# Redesigning an antibody Fv against a PepSY domain-containing protein

The starting design is an antibody Fv that lies along a helix of its target, a PepSY domain-containing protein from a Chloroflexota bacterium. Every structure and outcome here is a computed prediction, not an assay measurement.

Target sequence: MLTVDEARNVAEVFLQDKYYNSKIHFLNNRLITRNNAQIYELHGAMNMRSHGVFDRFIIDKAANKYLFRIEIDAKEGYVVNYELT

Starting design: VH: EVQLVESGGGLVQPGGSLRLSCAASGFSIRFYDMSWVRQAPGKGLEWVSLIRLTGNTQYADSVKGRFIISRDNSKNTLYLQMNSLRAEDTAVYYCARFGQSIGFDVWGQGTTVTVSS VL: DIQLTQSPSFLSASVGDRVTITCRASQGIDDDLAWYQQKPGKAPKLLIYGADKLESGVPSRFSGSGSGTEFKLTISSLQPEDFATYYCQQHDRGQPITFGQGTRLEIK

The two are predicted to dock like this:
């Protein structure tokens, strides 16, 4: 079974690969059980830098800040689900 | 207890090859980026190579085409295949765990590679 | 590639002194900077990550500051066990990992 640190690292790599040059800050976590599987539910904040051709047209710095919830399978370490808000 | 132990260092002639191993315990390398960092005698630290938990690899320009980083997750072991060795590859080679927001948080004690005629 | 330049390269100080080591990046790296301590014959040890966050188990006399291109490591009250070489290291995404050339700290 993964440790919390292993789960955080898997989550961070996943989010940074999807959202290039993002900064990840974890806020809290819990271990939940769903359908006989243990899952790390990780919560945090993500800041993204502007991308490519539109860097000079950044609309709002607040639009580049997100809260995330990401679920990591505690046994095998794959991403079950994630959400940005 | 989290630990990394390197092995496979030794004396080799220029143009030769050597394979380094790094055995990990207390954590699973499949969930981390893993790296090799070297230090020539009396010199500073030099990053050599990194393998991401996704499997992607990265190399310093000085070793591209000569060194191959790999791992065996079932043995919890990182490898560095070093080919076409040169005198300037002489160094202590450290295995290190890389955290994306942290840097190198776990290091082995190193294995010495000497490339000399 | 991003070059990191440390200053000074060598520093001699007394127990109890406050010492500061500077690391300058050739281009902006946000806060993707770590500091390491290395004693002779030993592996490096992580002290500071994210430019200013103290690694677990590291004495609170160590602190980091800076962002962008200029970073500092401070030891607030130098202890005899702090004799070592100190390295900064950057890991900005999309760039090869690089280290500073090191700062050797000797205690008088």
């Amino acid at each position: 079974m993964l440790t919390v640190d292993e789960a955080r690292n898997v989550a961070e790599v996943f989010l940074q690969d999807k959202y290039y040059n993002s900064k990840i800050h974890f806020l809290n976590n819990r271990l939940i059980t769903r359908n006989n599987a243990q899952i790390y539910e990780l919560h945090g904040a993500m800041n993204m830098r502007s991308h490519g051709v539109f860097d000079r047209f950044i609309i709002d710095k607040a639009a580049n800040k997100y809260l995330f919830r990401i679920e990591i399978d505690a046994k095998e370490g794959y991403v079950v689900n994630y959400e940005l808000t | 207890e989290v630990q990394l132990v390197e092995s496979g260092g030794g004396l080799v002639q220029p143009g030769g090859s050597l394979r380094l191993s790094c055995a990990a315990s207390g954590f699973s390398i499949r969930f981390y980026d893993m790296s090799w960092v070297r230090q020539a005698p009396g010199k500073g630290l030099e990053w050599v190579s990194l393998i991401r938990l996704t499997g992607n690899t990265q190399y310093a320009d000085s070793v591209k085409g000569r060194f191959i980083i790999s791992r065996d997750n079932s043995k919890n072991t990182l490898y560095l295949q070093m080919n076409s060795l040169r005198a300037e590859d002489t160094a202590v080679y450290y295995c290190a765990r890389f955290g994306q927001s942290i840097g190198f948080d776990v290091w082995g004690q190193g294995t010495t590679v000497t490339v000399s005629s | 590639d991003i070059q990191l330049t440390q200053s000074p390269s060598f520093l001699s100080a007394s127990v109890g002194d406050r010492v500061t080591i500077t690391c300058r990046a050739s281009q902006g790296i946000d806060d993707d900077l770590a500091w390491y301590q290395q004693k002779p014959g030993k592996a490096p040890k992580l002290l500071i990550y994210g430019a200013d966050k103290l690694e677990s188990g590291v004495p609170s006399r160590f602190s980091g500051s800076g962002s962008g291109t200029e970073f500092k490591l401070t030891i607030s009250s130098l202890q005899p066990e702090d004799f070592a070489t100190y390295y900064c290291q950057q890991h900005d995404r999309g760039q090869p990992i690089t280290f500073g050339q090191g700062t050797r700290l000797e205690i008088k």

Numbering runs sequentially along each chain. Binder residues are marked heavy or light, and all others belong to the target.

In CDR-H1, heavy F31 rests against L2, E6, V10, E76 and G77, heavy Y32 lies on E6 and N9, and heavy R30 forms a salt bridge with E76. Further along the helix, heavy L53 touches V13, heavy Q100 lies against E12 and Q16, and heavy S101 hydrogen bonds to E12. Heavy R52 and light R93 pair with D17, light D31 and D32 with K23, and light D30 with R49.

Each candidate is made from the reference, the best design so far, and compared with it.

## S to D at heavy position 101

Could replacing S with D at heavy position 101 weaken the interaction? Yes, predicted binding falls sharply.

Heavy S101, in CDR-H3, hydrogen bonds to E12. Aspartate would put a negative charge beside that glutamate, so repulsion is a plausible cause, though the candidate has no reliable pose to inspect. The reference stands.

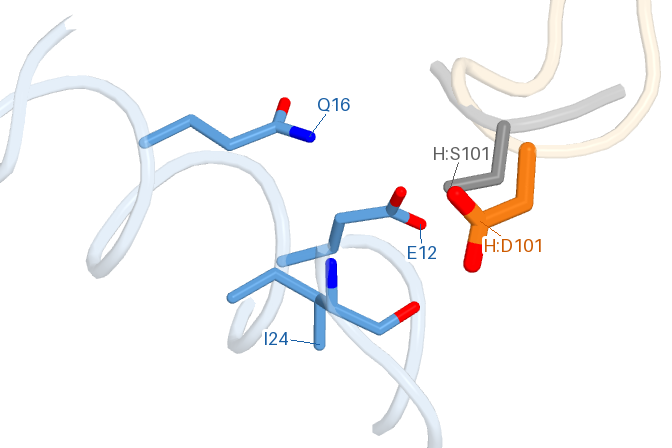
S to D at heavy position 101 is shown near target E12, Q16 and I24, with the old side chain gray, the new one orange and target residues blue. Only one of the repeated predictions is pictured each time, with dashes for its possible hydrogen bonds; some don't hold up in repeat predictions, and the text doesn't count them.

## R to Y at heavy position 30

Is binding worse or better with Y instead of R at heavy position 30? Much worse, by the prediction.

The arginine holds the loop residue E76 by both its charge and its backbone. Tyrosine is uncharged and finds no lasting partner. Heavy L53 gains contact with N9, which apparently cannot make up the loss, and the replacement is dropped.

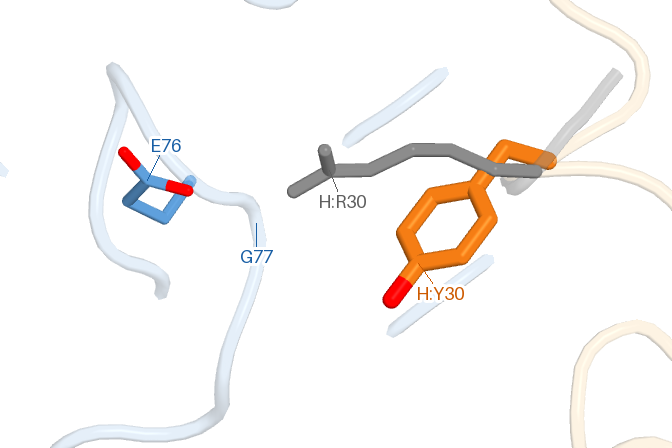
R to Y at heavy position 30 is shown with target E76 and G77.

## Y to N at heavy position 32, D to L at light position 92

True or false: Y to N at heavy position 32, with D to L at light position 92, changes binding very little. False; modelled binding deteriorates greatly.

Heavy N32 hydrogen bonds to N9 but lacks the ring that covered E6 and N9. Light position 92 goes from grazing N21 to having no stable contact. Despite small gains elsewhere, heavy R52 loses D17 and heavy S101 loses E12. The missing ring is the likelier cause, but the replacements are not separated, and neither is kept.

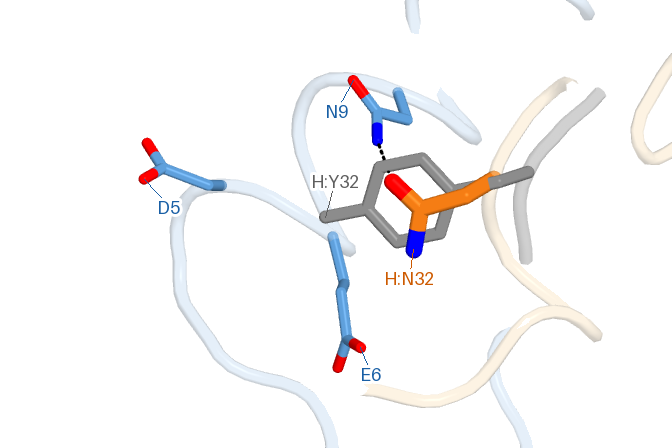
Y to N at heavy position 32 is shown with target D5, E6 and N9.

## N to G at heavy position 56, P to K at light position 96

After N to G at heavy position 56 and P to K at light position 96, does binding go down? No, it is predicted to go up.

Neither position, in CDR-H2 and CDR-L3 respectively, holds the target before or after. Heavy Q100, however, gains hydrogen bonds to Q16 and, through its backbone, to N9. Adding glycine and removing proline may let the loops settle differently, but direct contacts do not explain the gain. This candidate becomes the reference.

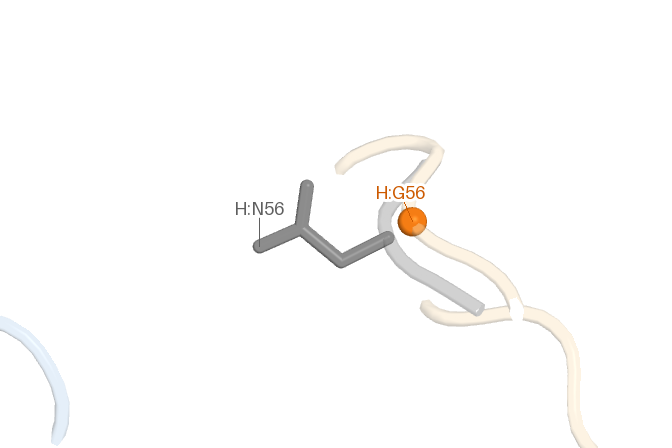
N to G at heavy position 56 is shown, with no target residue near enough to draw.

## S to W at heavy position 101

Could S to W at heavy position 101 loosen the complex? Yes, a large loss of binding is predicted.

In the reference, this serine hydrogen bonds to both E12 and Q16. A bulky, rigid indole probably cannot fit the same polar spot, and no dependable pose emerges. The serine stays.

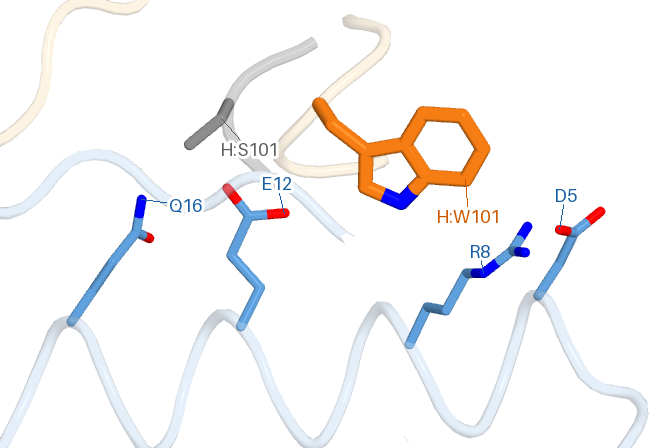
S to W at heavy position 101 is shown with target D5, R8, E12 and Q16.

## Y to V at heavy position 32, S to V at heavy position 101

Is binding worse or better with Y to V at heavy position 32 and S to V at heavy position 101? It is computed to be far worse.

Valine offers neither a broad ring for E6 and N9 nor a polar group for E12 and Q16. Either loss could matter, and with the pose uncertain, the blame cannot be divided. Both replacements are discarded.

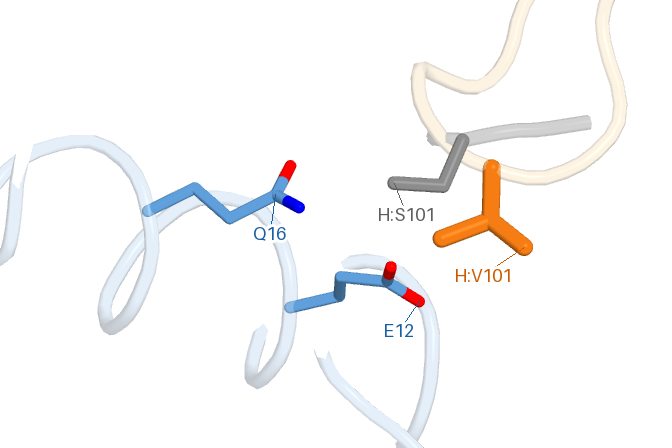
S to V at heavy position 101 is shown with target E12 and Q16, with the candidate laid onto the reference pose.

## F to K, Y to Q, Q to Y and S to N at heavy positions 31, 32, 100 and 101

True or false: binding barely changes with heavy F to K at position 31, Y to Q at 32, Q to Y at 100 and S to N at 101. False; predicted binding drops steeply.

The candidate removes the CDR-H1 rings that cover the start of the helix, while altering the CDR-H3 residues facing N9, E12, V13 and Q16. The model cannot place it with confidence, so no single replacement can be judged. The reference is unchanged.

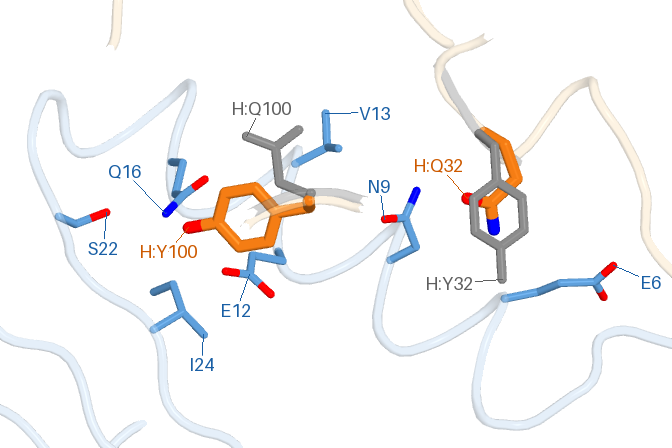
Q to Y at heavy position 100 and Y to Q at heavy position 32 are shown on the reference pose with target E6, N9, E12, V13, Q16, S22 and I24.

## G to K at heavy position 99

Does binding decline after G to K at heavy position 99? No, the model expects it to improve.

The glycine only brushes N9, whereas lysine reaches D5 and forms a salt bridge. Heavy Y32 gains hydrogen bonds to D5 and the E6 backbone, and light R93 settles against Y20. Heavy Q100 lets go of N9, E12 and V13, but the new hold on the acidic end of the helix seems to outweigh that. The lysine joins the reference.

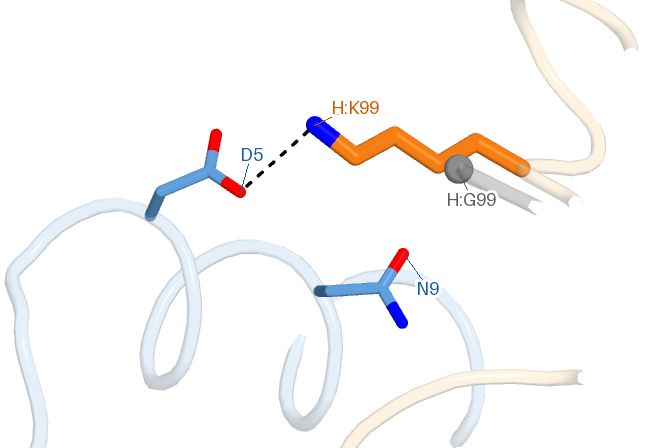
G to K at heavy position 99 is shown with target D5 and N9.

## R to Y at heavy position 97, K to N at heavy position 99

Could R to Y at heavy position 97, with K to N at heavy position 99, weaken binding? Yes, the predicted weakening is large.

Heavy R97 only skims D5, and tyrosine makes no steady contact there. Heavy N99 trades the D5 salt bridge for hydrogen bonds to N9 and E12, and heavy Y32 also loses its bond to D5. Removing positive charge near this aspartate probably costs more than the neutral bonds return. Neither replacement is retained.

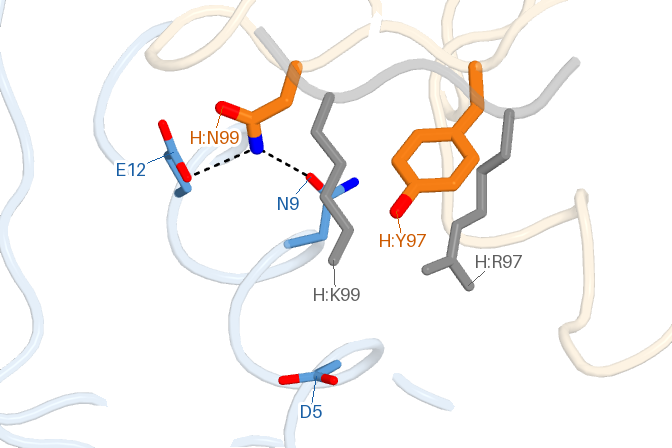
K to N at heavy position 99 and R to Y at heavy position 97 are shown with target D5, N9 and E12.

## D to L, Q to L and S to Q at heavy positions 33, 100 and 101, D to L at light position 92

Is binding worse or better with heavy D to L at position 33, Q to L at 100 and S to Q at 101, plus light D to L at 92? Better, according to the model.

Heavy Q101 lies against E12, Q16, K23 and I24, hydrogen bonding to Q16 and the I24 backbone. Long, flexible and neutral, glutamine seems suited to spanning helix and strand. Heavy L100 adds nonpolar contact with V13 while keeping Q16, and heavy L53 gains V10.

Heavy position 33 shifts from grazing N9 to grazing V13, and light position 92 still has no stable partner. No replacement can take sole credit, and all four enter the reference.

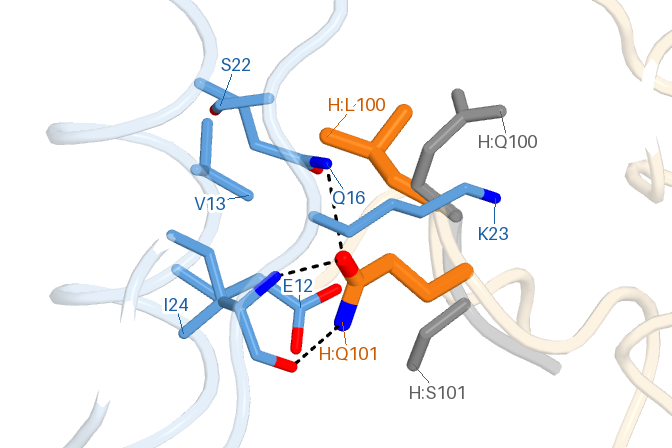
S to Q at heavy position 101 and Q to L at heavy position 100 are shown with target E12, V13, Q16, S22, K23 and I24.

## R to Y at heavy position 30, R to H at heavy position 97

True or false: R to Y at heavy position 30, with R to H at heavy position 97, leaves binding much as it is. False; computed binding is far poorer.

Heavy Y30 again gives up E76, and heavy H97 loses the arginine's faint contact with D5. The tyrosine was costly alone, so it may account for most of this result, leaving the histidine's effect unclear. Both arginines stay.

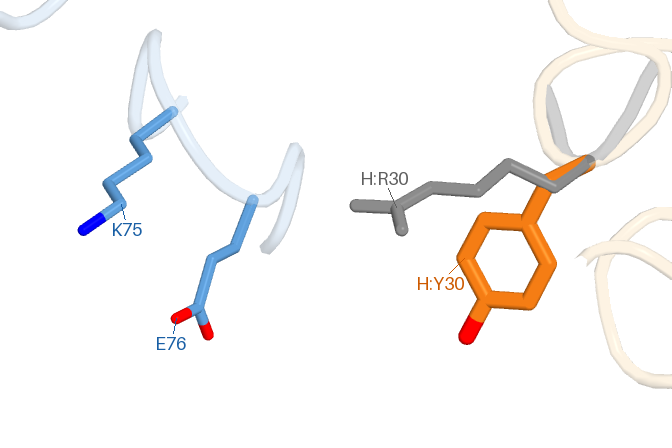
R to Y at heavy position 30 is shown with target K75 and E76.

## L to F at heavy position 33, K to I at heavy position 99

With L to F at heavy position 33 and K to I at heavy position 99, does binding fall? Yes, it is predicted to fall.

Heavy F33 sits more fully on V13 than leucine does, but heavy I99 cannot pair with D5 and only grazes N9 and E12. Heavy Y32 loses its bond to D5, and heavy L53 leaves V10. The lost charge probably outweighs the added packing, and the reference holds.

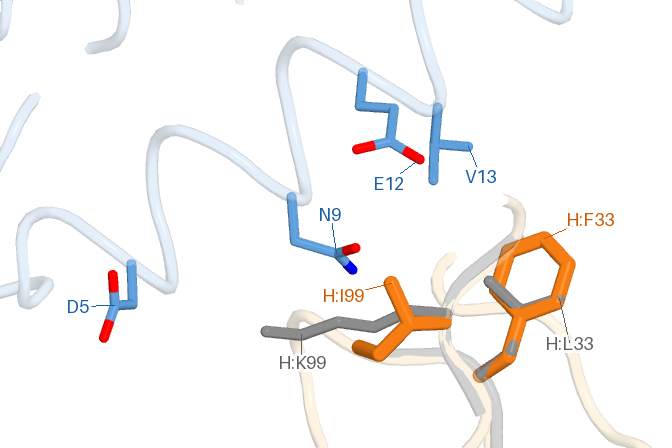
K to I at heavy position 99 and L to F at heavy position 33 are shown with target D5, N9, E12 and V13.

## S to V at heavy position 28, F to R at heavy position 31

Could S to V at heavy position 28, with F to R at heavy position 31, weaken the interaction? Yes, the prediction is weaker binding.

Heavy V28 keeps the backbone hydrogen bond to E6 and adds packing there. Heavy R31 retains L2, E6 and N9 but loses V10, E76 and G77, and heavy R30 releases E76 too. Phenylalanine appears to fill the space between helix and loop better than arginine, even with acidic residues nearby. The pair is set aside.

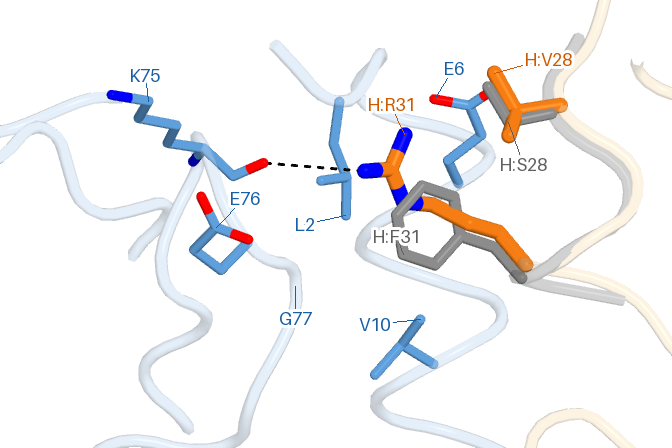
F to R at heavy position 31 and S to V at heavy position 28 are shown with target L2, E6, V10, K75, E76 and G77.

## Y to F at heavy position 32

Is binding worse or better with Y to F at heavy position 32? Neither; predicted binding is about the same.

Without the hydroxyl, the hydrogen bonds to D5 and the E6 backbone disappear. The ring still covers E6 and N9, now also D5, and heavy R97 forms a salt bridge with D5 that may compensate. This suggests the ring matters more than its hydroxyl. The reference keeps tyrosine.

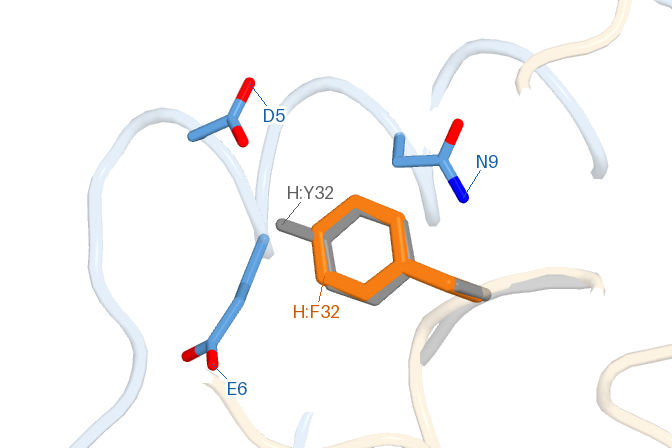
Y to F at heavy position 32 is shown with target D5, E6 and N9.

## F to R, S to R, Y to K and Q to D at heavy positions 27, 28, 32 and 101

True or false: heavy F to R at position 27, S to R at 28, Y to K at 32 and Q to D at 101 have little effect on binding. False; modelled binding collapses.

In the reference, heavy F27 grazes E6 and heavy S28 bonds to it through its backbone. Positive charges might seem to suit this acidic patch, but the candidate also loses the heavy Y32 ring and swaps the far-reaching heavy Q101 for an acid near E12. No trustworthy pose shows which change matters most, and none is adopted.

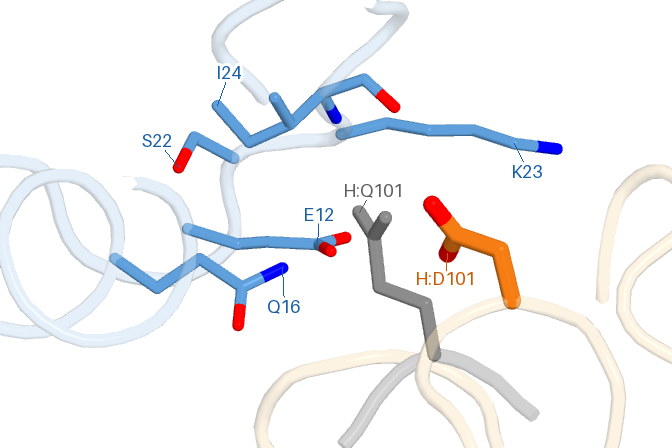
Q to D at heavy position 101 is shown with target E12, Q16, S22, K23 and I24.

## The final design and what the target wants

The best design carries heavy L33, G56, K99, L100 and Q101, with light L92 and K96. It is predicted to bind far better than the start, with a confidently modelled interface.

Final design: VH: EVQLVESGGGLVQPGGSLRLSCAASGFSIRFYLMSWVRQAPGKGLEWVSLIRLTGGTQYADSVKGRFIISRDNSKNTLYLQMNSLRAEDTAVYYCARFKLQIGFDVWGQGTTVTVSS VL: DIQLTQSPSFLSASVGDRVTITCRASQGIDDDLAWYQQKPGKAPKLLIYGADKLESGVPSRFSGSGSGTEFKLTISSLQPEDFATYYCQQHLRGQKITFGQGTRLEIK

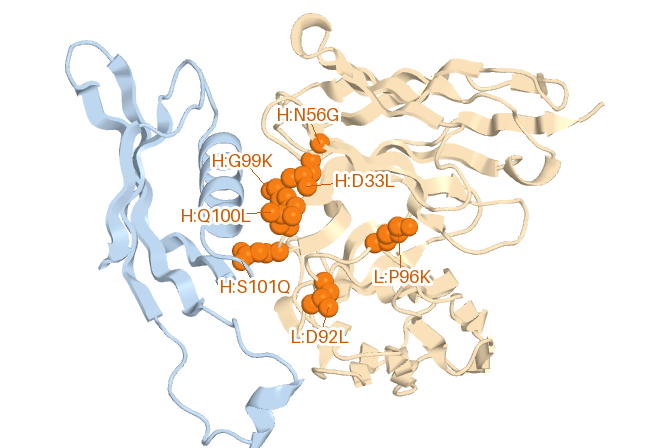
The whole final complex is shown with the target pale blue, the binder pale orange and side chains that differ from the start as orange spheres.

The predictions favor positive charges aimed at particular acids: arginine at heavy position 30 for E76 and lysine at heavy position 99 for D5. Between these they favor rings, with phenylalanine at heavy position 31 between helix and loop, and tyrosine or phenylalanine at heavy position 32 over E6 and N9.

Further along, the best model has heavy L53 and L100 against V13, and heavy Q101 reaching Q16 and the I24 backbone, though L100 and Q101 are tested only in combination. It also keeps the pairings of heavy R52 and light R93 with D17, light D31 and D32 with K23, and light D30 with R49, which no candidate tests directly.

The predictions argue against aspartate or tryptophan at heavy position 101 and tyrosine at heavy position 30. On evidence from combined replacements, they also discourage removing the rings at heavy positions 31 and 32 or exchanging heavy K99 for a neutral residue.